# Minibinder mutations against a MobA-like NTP transferase

The target was a MobA-like NTP transferase domain-containing protein from Planctomycetota.

Target sequence: MDQSAQSTAESRIPEVSDCVILAGGAGKRMGGPKAVLEYQGQRLIERIHSTVTPLFERVCASVKSPEIIKQFSALDWHTVVEDPPEANSLHQVLENVIDTVQAPVFVVAVDLPELSAPLIRKICSHYSPGKSVIAVEDDRPQPLAAIWDPTALDFSTPQNGDLALLAWVRRAPFVQLNWPQDFPGIDAQSPFRNLNEPRDLSNETGSP

Starting binder: DEALELFRKRYLDKGEATEEDYENFKEDVERFKAANIKPTLEQLKAYYEFFMRRRKGKVVEMTPKAFEERLERALEERRR

Computed backbone of the complex, before any changes:
Amino acid sequence: MDQSAQSTAESRIPEVSDCVILAGGAGKRMGGPKAVLEYQGQRLIERIHSTVTPLFERVCASVKSPEIIKQFSALDWHTVVEDPPEANSLHQVLENVIDTVQAPVFVVAVDLPELSAPLIRKICSHYSPGKSVIAVEDDRPQPLAAIWDPTALDFSTPQNGDLALLAWVRRAPFVQLNWPQDFPGIDAQSPFRNLNEPRDLSNETGSP
Amino acid sequence: DEALELFRKRYLDKGEATEEDYENFKEDVERFKAANIKPTLEQLKAYYEFFMRRRKGKVVEMTPKAFEERLERALEERRR
Repeated sequence: MDQSAQSTAESRIPEVSDCVILAGGAGKRMGGPKAVLEYQGQRLIERIHSTVTPLFERVCASVKSPEIIKQFSALDWHTVVEDPPEANSLHQVLENVIDTVQAPVFVVAVDLPELSAPLIRKICSHYSPGKSVIAVEDDRPQPLAAIWDPTALDFSTPQNGDLALLAWVRRAPFVQLNWPQDFPGIDAQSPFRNLNEPRDLSNETGSP
Repeated sequence: DEALELFRKRYLDKGEATEEDYENFKEDVERFKAANIKPTLEQLKAYYEFFMRRRKGKVVEMTPKAFEERLERALEERRR
């Protein structure tokens, strides 16, 4: 385990104490909310919840519909908030999350099932107050695998959709961590892979 | 009841909050009550001003510990 003394000294608690799981929204192509879909024998929301709970003091959920959270009564949540009723973009959901937490927060989507604790810990290790941190894969920023610092962002700038959010993220003062170059020692193939099709969940529904 | 009267007199009657804001505040007061948390009127004012006024989405669920933490944090922010 500790072939090197550095690994022990680097296991300190991250300065980011809050995590929000985005459990609402995307799922139209999946026939419903992705949070309740199973991946490798686990429902997506349960899978990501178990991954982040050891890493953060406070784990919260943001949901599009309050009814979905009742299906997960066994999961502990510090806070559950509903997405704003008129929200139709990721920017609006993120703004609500940031206004709810009012502290640096790791934001993660349920549809990133290969995101691991070591990878999240690596992201958090690059956080310092006043700067957001975002993972980047193939020049694509991952806004739902990122630390959002409310003191470093000005959401008062008009945004008109998810593409405008991504363009804004690329211009804003983020610490960008490029996969895989900035994640030494993390063994994963596609840690930021989204589940976009029903057969990606392969639980008896895909072609053998 | 005292909390709802406070909200009406301090915010709603003065045009500083909407009827929707009032309904959201009432729901959170009912959640405090269901969690057996009895905040003071000062705590409730701070909670509304610091957390609810800024948040656009409704709280669906919150642990009793989370409620207590938010009440304490709201008071600290109000004193600044």

Every structure and outcome here was computed rather than measured.

## 1. K58->L and E61->N

Binder loop residue K58 and strand residue E61 formed backbone hydrogen bonds with target E82 and V80, respectively, and E61 also rested against V80. The design ranked worse than the starting binder, which remained the template. It could not be placed reliably on the target, leaving the cause unclear.

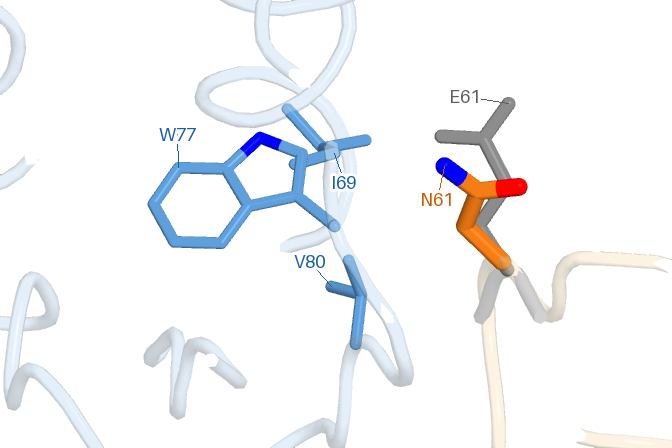
E61->N near target I69, W77 and V80, with the old side chain gray, the new one orange and target residues blue. These views use one predicted model apiece and draw its polar contacts as dashes; only those that persist from model to model count as bonds in the text.

## 2. V60->I and E61->P

Both strand residues paired with the backbone of target V80, and V60 lay against target P66, V80, V81 and E82. The mutations were predicted to strengthen binding, and this design became the template.

I60 kept the V80 bond and P66 contact, while P61 only grazed target H78 and T79. Binder K58, V59 and M62 gained contact with target E82, T100 and W77, respectively, although F50 and R54 lost target Q102. The strand may have settled into a better fit, through either mutation or both.

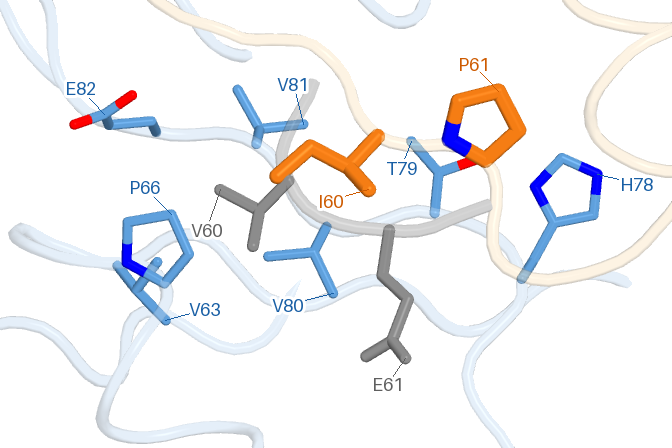
V60->I and E61->P beside target P66 and H78 through E82.

## 3. R54->M and E77->G

Neither R54 in binder helix 3 nor E77 in helix 4 touched the target consistently. The design ranked far worse than the template and had no dependable binding mode. Direct contacts did not explain this, though glycine may have destabilized helix 4.

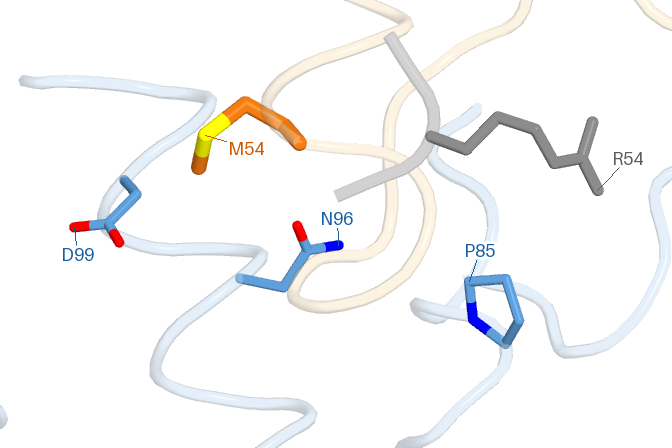
R54->M overlaid on the template's pose, near target P85, N96 and D99.

## 4. G57->S and E69->K

Binder loop residue G57 brushed target E82 through P85, and E69 in helix 4 hydrogen-bonded to target H78. Predicted binding weakened sharply, and the binder's position became uncertain. Serine may have restricted a turn that needed glycine's flexibility, or the charge reversal may have broken the H78 bond.

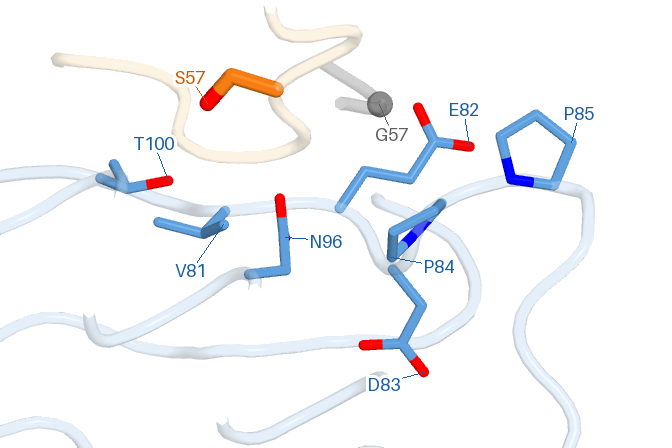
G57->S overlaid on the template's pose, near target E82, D83, P84 and P85.

## 5. A66->I and R73->K

In binder helix 4, A66 sat against target H78, while R73 just reached target Q102. This design ranked far below the template, with no trustworthy interface to inspect. One possibility was that branched isoleucine crowded H78 where alanine had fitted.

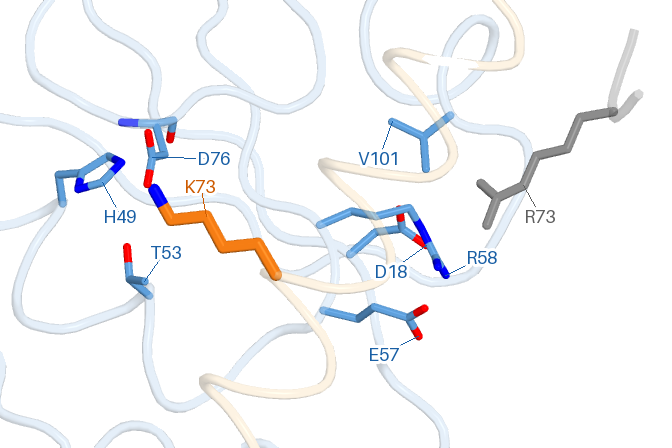
R73->K overlaid on the template's pose, with target D18, E57, R58 and V101.

## 6. R55->N and R70->W

Binder loop residue R55 had no lasting target contact, whereas R70 in helix 4 hydrogen-bonded to the backbone of target T100. The pair was predicted to diminish binding greatly. No clear binding geometry emerged, perhaps because tryptophan was too bulky for the site.

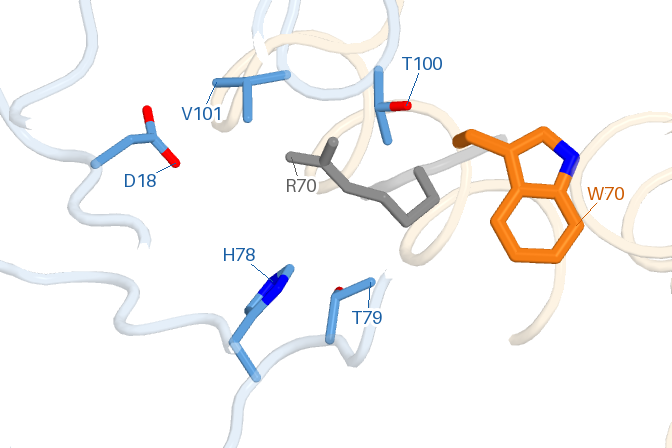
R70->W overlaid on the template's pose, near target H78, T79 and T100.

## 7. R55->V and K58->Y

In the binder loop, R55 lacked a regular partner, while K58 leaned on target E82 and paired with its backbone. The design ranked worse, and its contacts could not be assigned reliably. Removing positive charge near the acidic target residues E82 and D99 may have contributed.

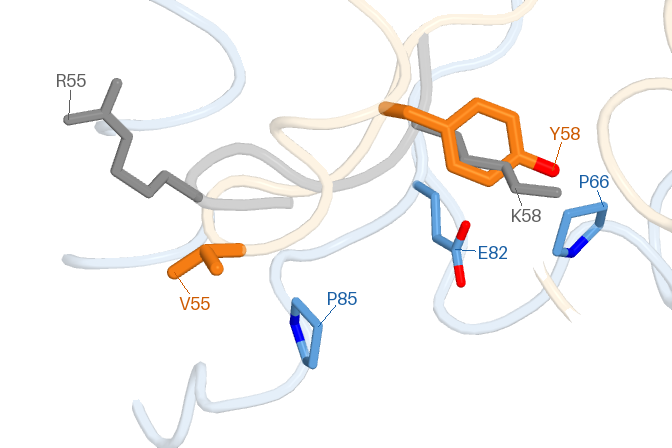
K58->Y and R55->V with target P66, E82 and P85.

## 8. R54->L and V59->Y

Binder R54 made no persistent contact, and strand residue V59 nestled against target T100. Binding was predicted to weaken substantially, with no convincing placement of the binder. Tyrosine may have overfilled the space that compact valine occupied, although losing the arginine could also have mattered.

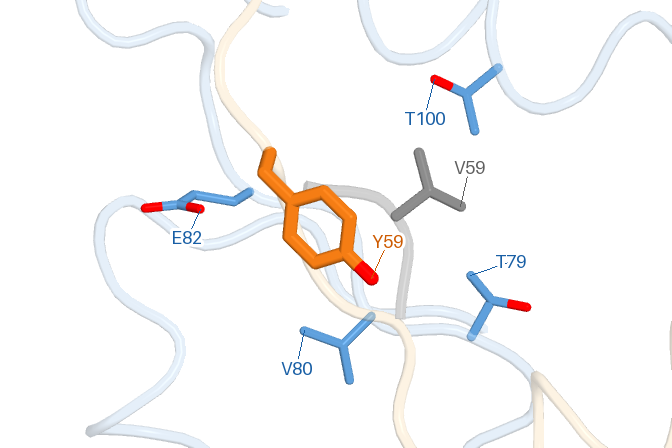
V59->Y overlaid on the template's pose, near target T79, V80, E82 and T100.

## 9. K56->T and K58->L

Binder loop residue K56 skimmed target P84 and D99, while K58 lay along target E82, bonded backbone to backbone. Replacing these lysines gave a design that ranked far worse. Its pose was unresolved, but as in design 7, a less positive loop may have suited this acidic surface poorly.

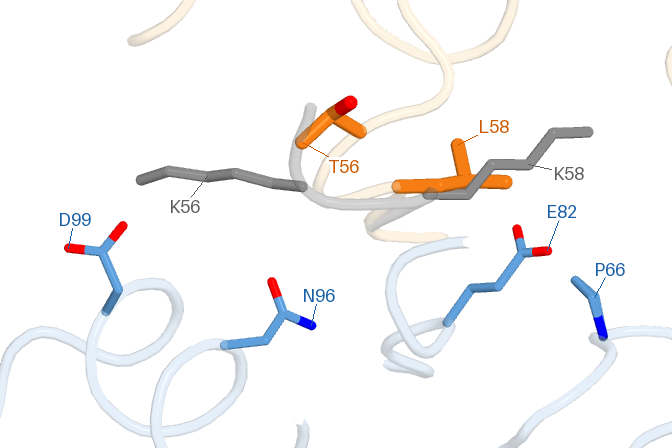
K58->L and K56->T with target P66, E82, N96 and D99.

## 10. L41->P and R70->H

L41 in binder helix 3 had no stable target contact, and R70 bonded to the backbone of target T100. The design ranked better and replaced the template.

P41 stayed out of the interface, while H70 rested against target T79 and hydrogen-bonded to it. Binder R54 and R55 gained salt bridges to target D99, and F50 regained target Q102, although K58 no longer packed against target E82. The compact, polar histidine may have let the helices seat better, but its effect was not separated from the proline's.

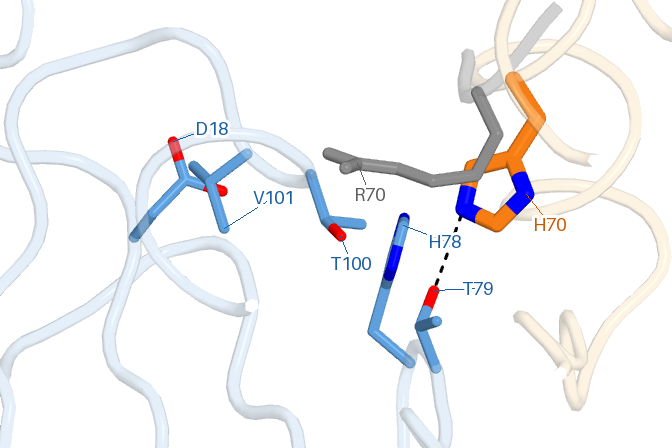
R70->H among target H78, T79, T100 and V101.

## 11. R55->Y and H70->S

Binder R55 formed a salt bridge with target D99 and both touched and hydrogen-bonded to target T100, while H70 engaged target T79. The mutations were predicted to diminish binding severely.

Neither new residue held a target contact. Binder F50 lost target Q102, I60 lost target P66, and K58 lost a hydrogen bond to target E82. Tyrosine could not supply arginine's charge, and serine was probably too short to reach T79.

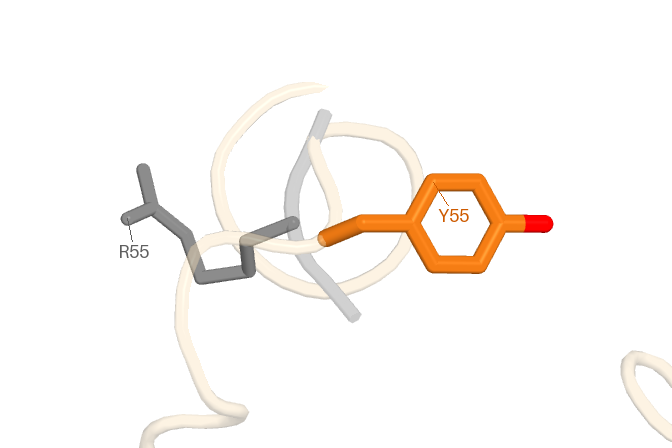
R55->Y with the template overlaid on the new pose and no target residue close enough to draw.

## 12. G57->M and H70->Q

Binder G57 lightly touched target E82 through P85, and the H70 side chain met target T79. The resulting design ranked far worse and lacked a well-defined pose. As in design 4, the loop may not have tolerated a side chain at 57, and flexible glutamine may have substituted poorly for the histidine ring.

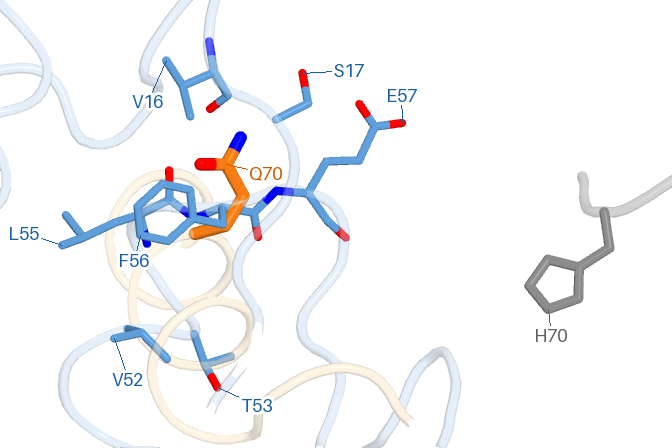
H70->Q overlaid on the template's pose, with target V16, S17, F56 and E57.

## 13. K58->R and E68->R

Binder K58 hydrogen-bonded through its backbone to target E82, while E68 in helix 4 had no consistent target partner. These mutations were predicted to boost binding and were carried into the template.

R58 kept the same bonds, R68 remained off the interface, and binder E77 gained contact with target Q102. The contacts explained little, though a more positive binder may have better complemented the acidic target residues nearby.

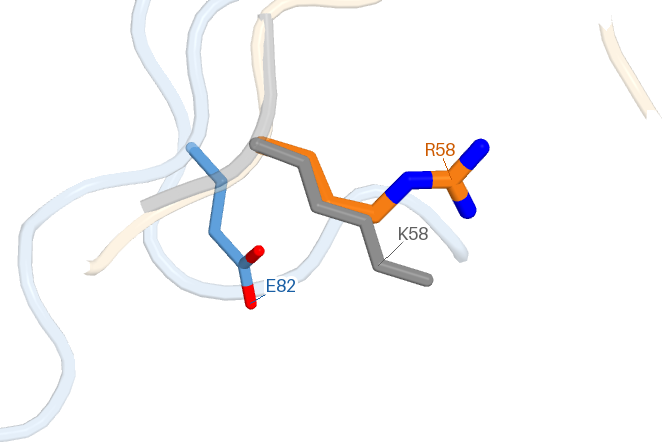
K58->R beside target E82.

## 14. R55->P and E77->P

Binder R55 lay against target D99 and T100, hydrogen-bonding to each and pairing its charge with D99. Binder E77 touched target Q102. Against the template, the design ranked far worse.

Neither proline engaged the target. Binder R54 picked up target T100, but F50 lost Q102 and R58 lost a hydrogen bond to target E82. Besides removing contacts, the prolines may have distorted the loop and helix 4.

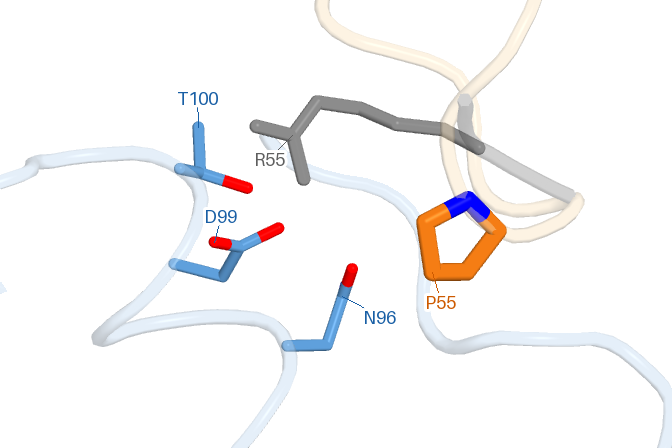
R55->P near target N96, D99 and T100.

## 15. F50->W and R58->Y

F50 in binder helix 3 pressed against target Q102, and the R58 backbone bonded to target E82. Modelled binding weakened greatly.

W50 did not hold Q102. Y58 lay against E82 and kept the backbone pairing but not the additional hydrogen bond. Binder I60 gained packing with target V80, while R55 lost its salt bridge to target D99 and its hold on T100. Either bulky ring may have shifted the loop out of position.

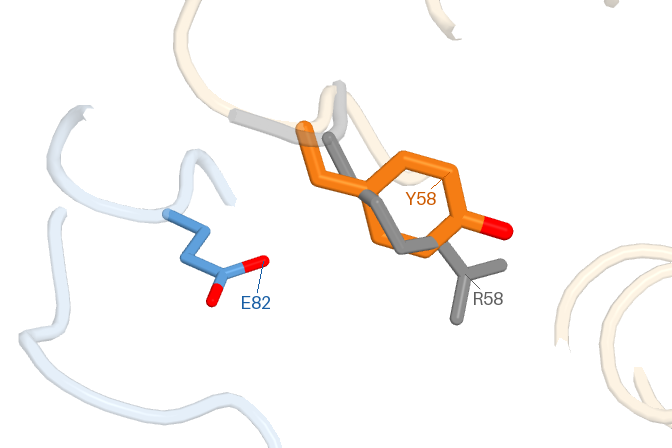
R58->Y beside target E82.

## The final design and what the target wants

Design 13 was the best overall and ranked far better than the start, with a confidently predicted interface. It carried L41->P, K58->R, V60->I, E61->P, E68->R and R70->H.

Final binder: DEALELFRKRYLDKGEATEEDYENFKEDVERFKAANIKPTPEQLKAYYEFFMRRRKGRVIPMTPKAFREHLERALEERRR

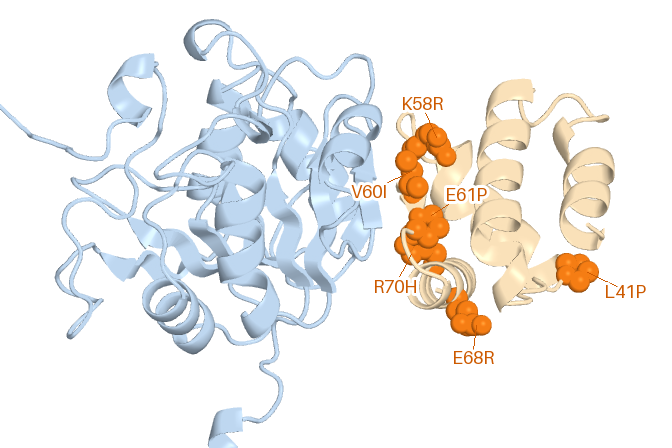
The final complex, with the target pale blue, the binder pale orange and side chains that differ from the start as orange spheres.

Because mutations came in pairs, preferences at single positions remained inferences. The predictions favored backbone pairing of binder R58, I60 and M62 with target E82, V80 and H78, respectively. Aliphatic side chains supported it: binder V59 against target T100, I60 against P66, and M62 along W77 through V80.

On helix 4, they favored small A66 and hydrogen-bonding E69 beside target H78, and histidine at 70 for target T79. Binder R54 and R55 complemented target D99, as K65 did target E57. Binder F50 and E77 met target Q102, and R73 bonded to the backbone of target V101.

The predictions disfavored designs that removed positive charge from binder 54, 55, 56 or 58, replaced G57, or put glycine or proline at 77. They also went against extra bulk at 50, 59 or 66, and tryptophan, serine or glutamine at 70.